User: What is the target, and what is its binding site like?

Expert: It is a DUF3885 domain-containing protein from Nonomuraea. The site consists mostly of loops and mixes many acidic side chains with aromatic and basic ones. All structures and binding effects here are computed, and none has been tested by experiment.

User: Here is the target sequence: MSALWWSRWPDCPPIAHQLHCDRDRWVRFHSLPESKRYADTAAEYQILLERHNTVLTELFADHLVHIVTKSFVPDEGVEVFSPIDPHALNPGSRPWTRLREDDDADPGGTMHLHVSERRWKPGSVDPLLLAVADDECADVIIMDIDLRRLYHPYDGGADVILAGPQERDALKAAHADWLSTHPLGL

And here is the starting minibinder, 69 residues long: SELVEYLIKLYKEDRKELYKVLDIIFSMPRASELFEKIYEELKESGNIKLARRSLRRFIQIKGSSRFFI

Modelled complex:
Amino acid sequence: MSALWWSRWPDCPPIAHQLHCDRDRWVRFHSLPESKRYADTAAEYQILLERHNTVLTELFADHLVHIVTKSFVPDEGVEVFSPIDPHALNPGSRPWTRLREDDDADPGGTMHLHVSERRWKPGSVDPLLLAVADDECADVIIMDIDLRRLYHPYDGGADVILAGPQERDALKAAHADWLSTHPLGL
Amino acid sequence: SELVEYLIKLYKEDRKELYKVLDIIFSMPRASELFEKIYEELKESGNIKLARRSLRRFIQIKGSSRFFI
Repeated sequence: MSALWWSRWPDCPPIAHQLHCDRDRWVRFHSLPESKRYADTAAEYQILLERHNTVLTELFADHLVHIVTKSFVPDEGVEVFSPIDPHALNPGSRPWTRLREDDDADPGGTMHLHVSERRWKPGSVDPLLLAVADDECADVIIMDIDLRRLYHPYDGGADVILAGPQERDALKAAHADWLSTHPLGL
Repeated sequence: SELVEYLIKLYKEDRKELYKVLDIIFSMPRASELFEKIYEELKESGNIKLARRSLRRFIQIKGSSRFFI
């Protein structure tokens, strides 16, 4: 899997919040009307789940996907206090890779990526999506087994990387109501 | 804010404790929303170096597609 990743994405490490390296293949959708960041009602949670599951199903249909979760372990200091272990929300996941960012001026740490494989079904990752929506975990990637289509849900929406610019433009046009008004599409 | 003043104090006096406090704060649910306020307050008060170091640490812990810089 690592060899395939670097073959597909030679300039882009598997870091979910950095996946927009190729802007021609990237589109961002917001999770809630008026670009609201966090849901406050059951109806709002239903909207964000519907938006995520709609795009995920359009990308992956009923095919196999990889689901990637991340944890960060500081070199020194306090245990990271998280209400949810991100990998527990990724059943059947196994360690995939570790990424390290060294900086002489600042304390560092290690990013641990775990991956599972499953056949895509709408609603099958709703607990994980809810945790992301509430900012209880981050840097989630859902991708096809060929690593050509990537989906990064975050607490305000999702980053989608398509297999090419034409596919990106089609998806963007299909869900124009979910786009940001920000000049850069953020 | 009292929190931002405390972080500024730690930056000057105890960098190891600063990162322990940041790691606790950034690990909490909806820390992204809180950090946006902290980040803007640090910039407005002229604490640019602390703002950038805090942002880097926040991204390591939470990722943040909203801080594209």

Each step alters the template, the best design so far. What happens with Ala31 to Tyr plus Arg56 to Asn?

Expert: The pair ranks far lower. Binder Ala31, in helix 3, hydrogen-bonds through its backbone to target Asp135, while Arg56, in helix 4, forms salt bridges with target Asp103 and Asp106. The variant has no reliable docking, and neither substitution can be blamed alone.

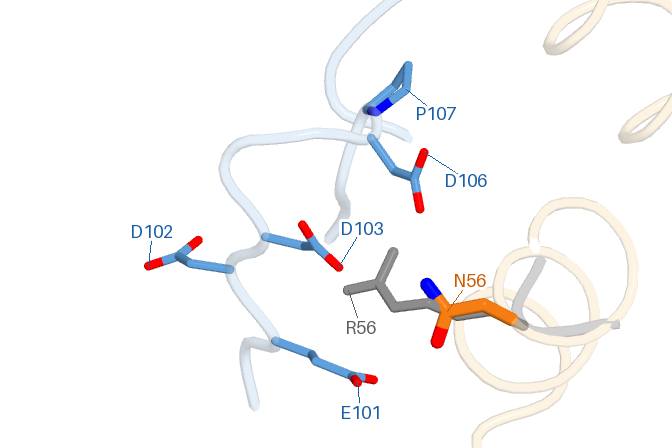
Arg56 to Asn, overlaid on the earlier pose, with the old side chain gray, the new one orange and target residues, including Asp103 and Asp106, blue. In every panel, a dashed line is a polar contact in that particular model; some don't hold up in repeat predictions, and the text doesn't count them.

User: What about Tyr19 to Arg?

Expert: It is predicted to weaken binding. This helix 2 tyrosine lies against target Asp106 and Pro107 and hydrogen-bonds to the aspartate. Arginine's charge could suit that acid, but the variant cannot be placed with confidence.

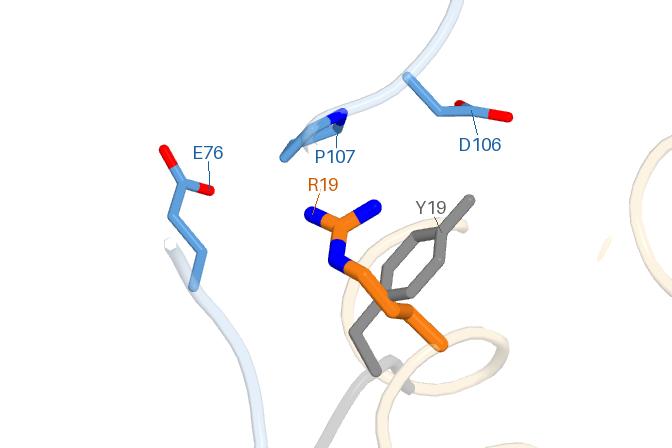
Tyr19 to Arg, with target Glu76, Asp106 and Pro107.

User: And Arg53 to Ile?

Expert: That ranks lower. The helix 4 arginine forms a salt bridge with target Asp106, whereas isoleucine finds no lasting partner. Hydrogen bonds from binder Tyr19 to target Asp106 and from binder Arg57 to target Gly108 also disappear, so the cost may be partly indirect.

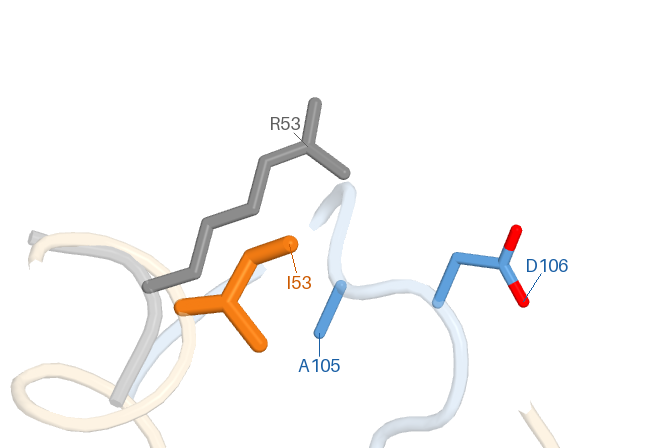
Arg53 to Ile, with target Ala105 and Asp106.

User: How does Ser32 to Tyr fare?

Expert: It is predicted to impair binding. Serine, in helix 3, hydrogen-bonds to target Asp135 through both backbone and side chain. Tyrosine rests on target Arg37 instead, probably being too large for that arrangement, and binder Ile24 and Ser27 lose touch with target Phe81.

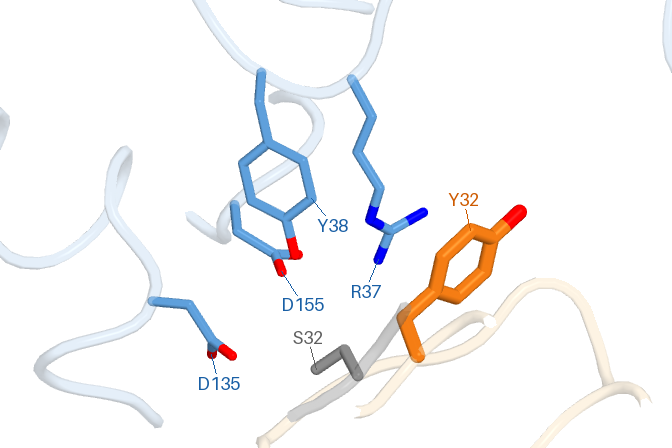
Ser32 to Tyr, with target Arg37, Tyr38 and Asp135.

User: What does Arg56 to Asp do?

Expert: It is predicted to diminish binding sharply. The arginine paired with target Asp103 and Asp106 becomes an acid itself, and no dependable pose emerges. Repulsion from that acidic loop is a likely cause.

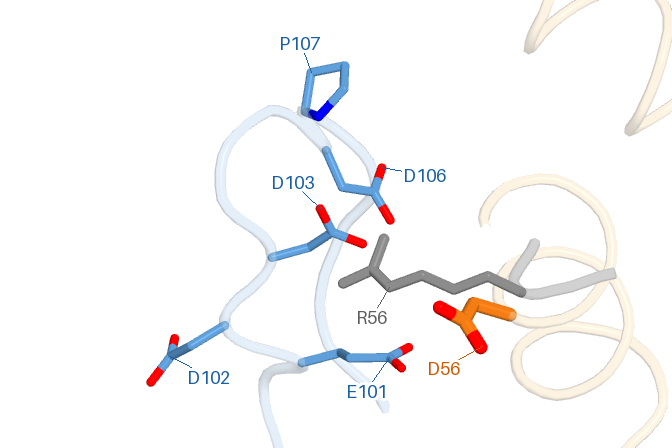
Arg56 to Asp, with target Glu101, Asp103 and Asp106.

User: And Lys62 to Met?

Expert: This ranks far lower. The helix 4 lysine lies against target Asp135, pairing with its charge and hydrogen-bonding to its backbone. Methionine has a similar shape but lacks the charged amine, which may explain why the variant's placement is uncertain.

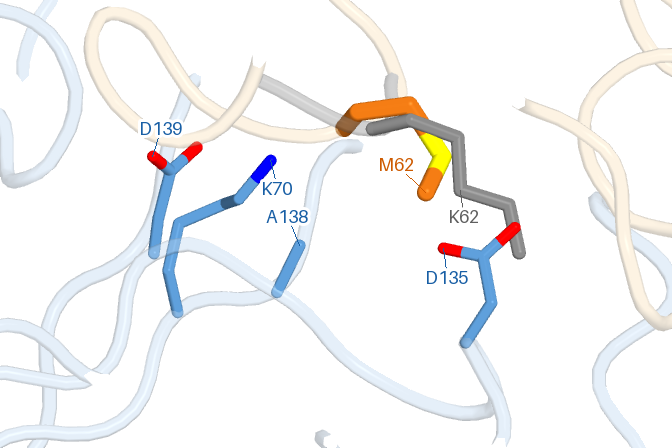
Lys62 to Met, overlaid on the earlier pose, with target Lys70, Asp135 and Asp139.

User: What comes of Arg53 to Lys?

Expert: It is predicted to improve binding, and Lys53 enters the template. Lysine keeps both the packing and the salt bridge that arginine makes with target Asp106, so the contacts do not explain the gain.

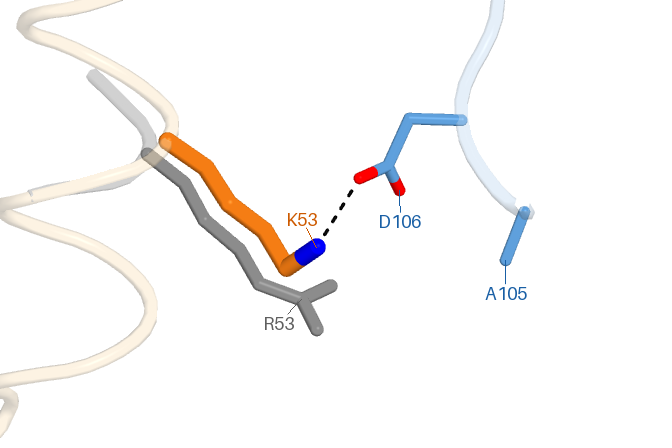
Arg53 to Lys, with target Ala105 and Asp106.

User: How about Asp23 to Asn?

Expert: It ranks higher and is carried forward with Lys53. The helix 2 aspartate only grazes target Pro74 and Phe81, while asparagine packs against Phe81 and hydrogen-bonds to target Glu76. A neutral hydrogen-bond donor plausibly suits that glutamate better than another acid does. Binder Arg57 also gains a salt bridge to target Glu76, though binder Arg15 loses its bridge to target Asp106.

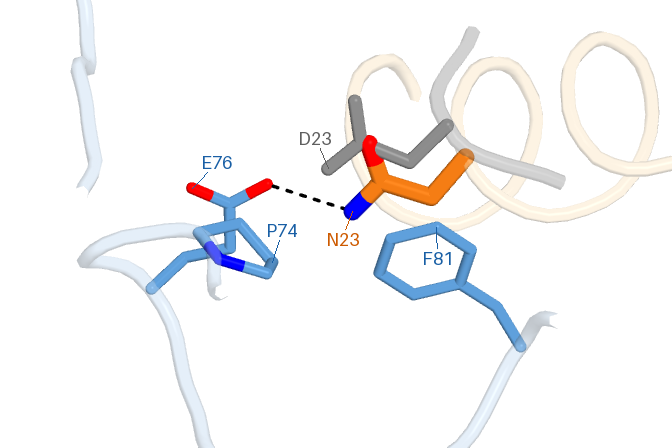
Asp23 to Asn, with target Pro74, Glu76 and Phe81.

User: What happens with Ser64 to Gly?

Expert: The substitution is predicted to weaken binding. This loop serine rests against target His17, and glycine makes no consistent contact. Lost packing or a looser loop could be responsible, although contacts shift elsewhere too.

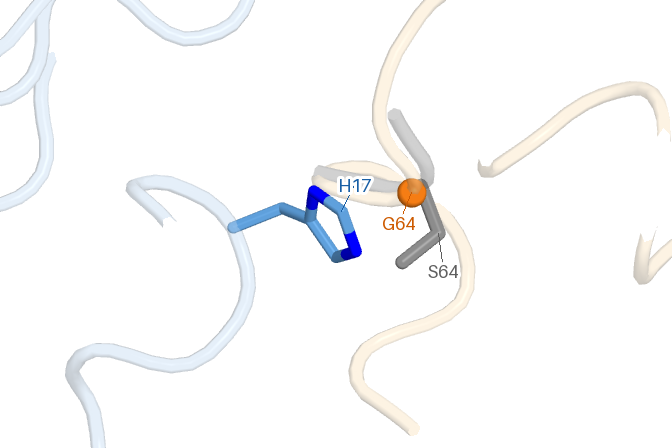
Ser64 to Gly, with target His17.

User: And Gln60 to Phe?

Expert: It ranks far below the template. The helix 4 glutamine packs against target Phe72 and hydrogen-bonds to target Glu101, while its backbone bonds to target Lys70. With phenylalanine, no convincing complex forms in the prediction, perhaps because a rigid, nonpolar ring fits this partly polar spot poorly.

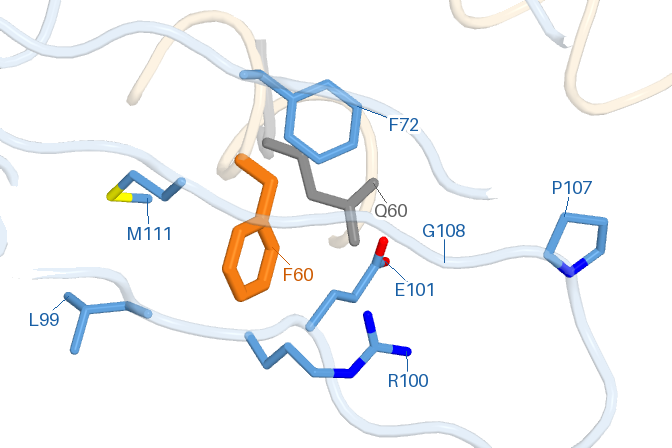
Gln60 to Phe, with target Phe72, Glu101 and Pro107.

User: What is the effect of Glu33 to Lys?

Expert: It is predicted to diminish binding. Glutamate, in helix 3, leans on target Tyr38, but lysine settles on nothing. Binder Ser32 loses its bonds to target Asp135, and binder Glu36 its salt bridge to target Arg37. Positive charge near that arginine may unsettle the helix's seating.

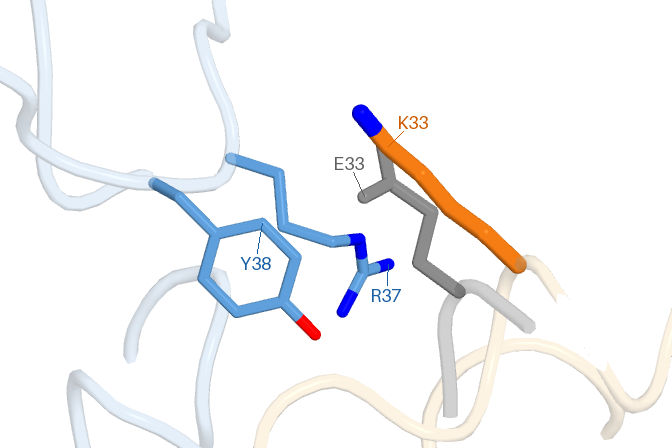
Glu33 to Lys, with target Arg37 and Tyr38.

User: How does Tyr19 to Arg do on the current template?

Expert: It ranks lower here as well. Arginine keeps tyrosine's contact with target Pro107, reaches target Glu76 and forms a salt bridge with target Asp106. However, binder Arg56 loses its hydrogen bond to the Pro107 backbone, and binder Arg66 leaves target Tyr154. Those losses may outweigh the new charge pair.

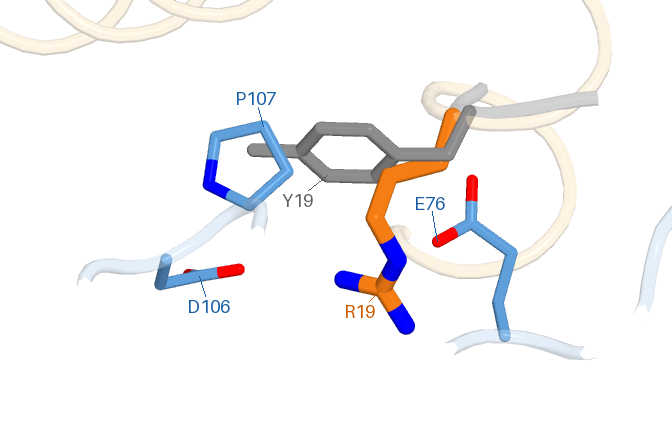
Tyr19 to Arg, with target Glu76, Asp106 and Pro107.

User: What about Glu36 to Arg?

Expert: This charge reversal is predicted to impair binding. A salt bridge from helix 3 to target Arg37 gives way to neighboring positive charges, which presumably repel. Binder Arg30 also loses its links to target Asp40, Tyr45 and Asp134.

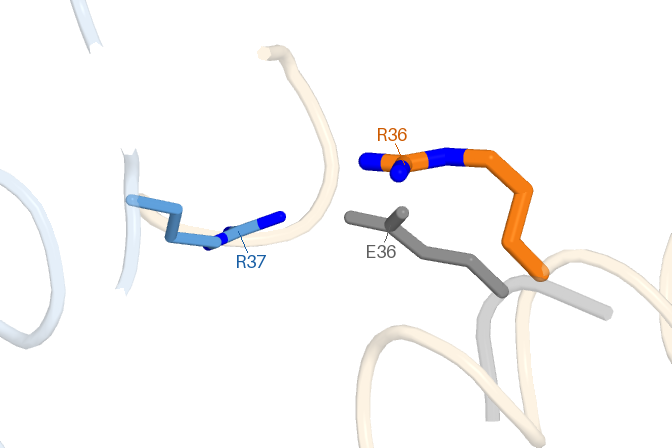
Glu36 to Arg, with target Arg37.

User: And Arg56 to Lys together with Gln60 to Ile?

Expert: Together they are predicted to weaken binding greatly. In this template, Arg56 engages target Glu101, Asp103, Asp106 and the Pro107 backbone, whereas lysine only pairs with Asp103. Isoleucine retains glutamine's contacts with target Lys70 and Phe72 but merely packs against Glu101, without the hydrogen bond. A thinner polar network is a plausible cause, though this step cannot apportion the blame.

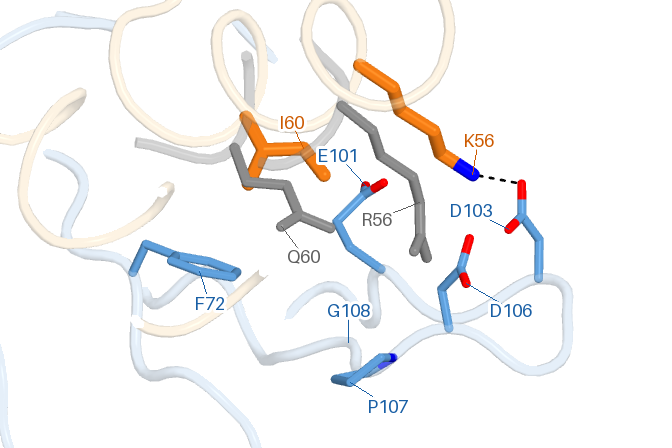
Arg56 to Lys and Gln60 to Ile, with target Phe72, Glu101, Asp103 and Asp106.

User: What does Arg66 to Met do?

Expert: It ranks lower. This loop arginine packs against target Arg37, despite their like charges, and against target Tyr154. Methionine removes the charge conflict but keeps only the Arg37 contact, and binder Glu36 loses its salt bridge there. The relief apparently does not repay the losses.

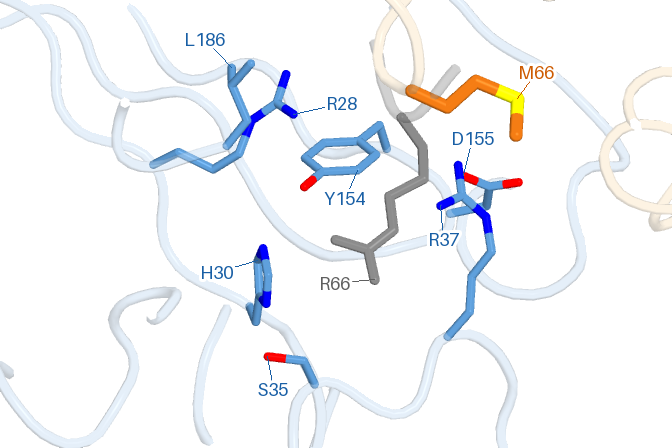
Arg66 to Met, with target Arg37, Tyr154 and Asp155.

User: How about Lys53 to Val with Ser64 to Gly?

Expert: The combination is predicted to boost binding, and both substitutions join the template. Valine gives up the salt bridge and only brushes target Asp106, glycine loses the contact with target His17, and binder Arg66 gains a hydrogen bond to the backbone of target Asp155. Since Gly64 alone ranks lower on the same template, valine appears to help, at least alongside glycine. The contacts leave the reason unclear.

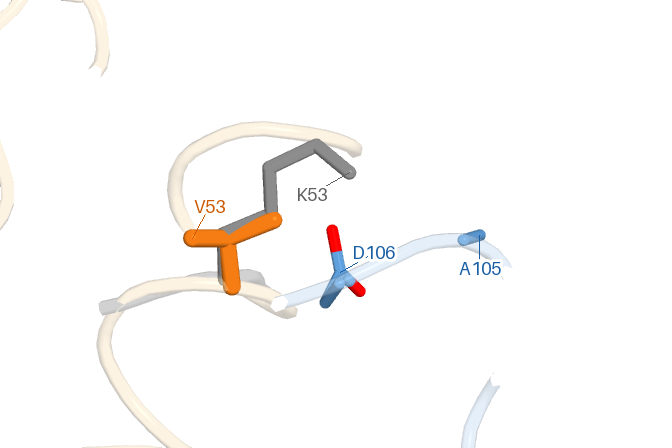
Lys53 to Val, with target Ala105 and Asp106.

User: And Glu36 to Gly?

Expert: That ranks far lower. The salt bridge to target Arg37 vanishes with nothing in its place, and binder Arg30 loses its bonds to target Ala39, Asp40 and Tyr45. Both replacements of Glu36 disturb Arg30, suggesting that the bridge helps position this region. Glycine may also destabilize helix 3.

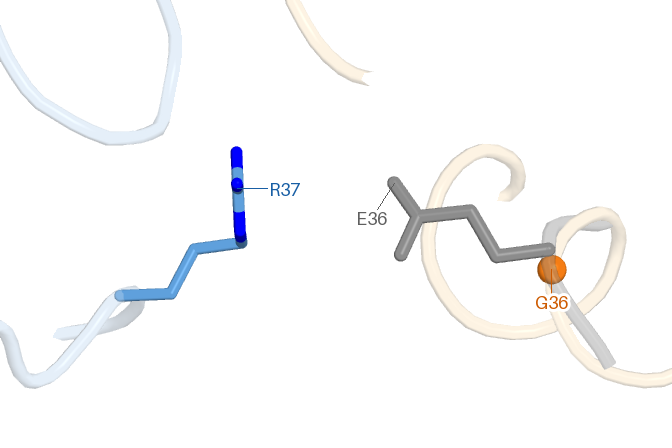
Glu36 to Gly, with target Arg37.

User: Which design is best overall?

Expert: The one carrying Asp23 to Asn, Arg53 to Val and Ser64 to Gly, which ranks far higher than the start and has a confidently predicted interface. Its sequence is: SELVEYLIKLYKEDRKELYKVLNIIFSMPRASELFEKIYEELKESGNIKLARVSLRRFIQIKGGSRFFI

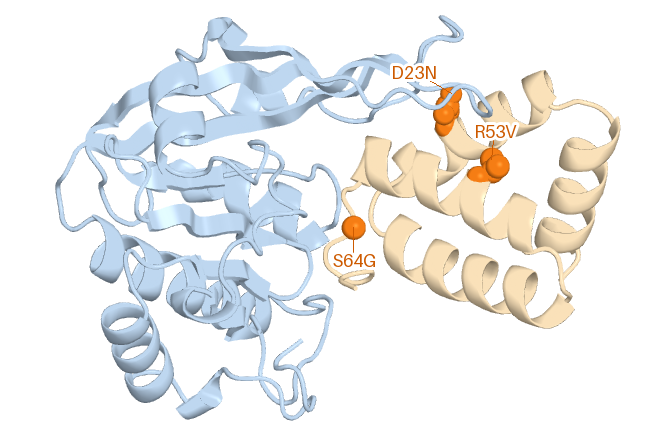
The whole final complex, with the target pale blue, the binder pale orange and side chains that differ from the start as orange spheres.

User: What does this target want from a binder?

Expert: The predictions favor charges matched to each patch of the site. On binder helix 4, they favor Arg56 facing the target's acidic loop around Asp103, Lys62 paired with target Asp135, and a polar Gln60 against target Phe72. On helix 3, they favor a small hydrogen-bonding Ser32 at target Asp135, with acidic Glu33 and Glu36 by target Tyr38 and Arg37. On helix 2, they favor aromatic Tyr19 on target Pro107 and neutral Asn23 beside target Glu76.

In the binder's loops, arginine is preferred to methionine at position 66, and Arg30 is well connected in the model, though never varied. Position 53 depends on context and need not be charged: lysine outranks arginine, isoleucine falls below it, and valine does well with Gly64.

The predictions argue against bulky rings at binder positions 32 and 60, positive charge at 19, 33 or 36, an acid at 56, removing the charge at 36 or 62, and introducing Gly64 alone.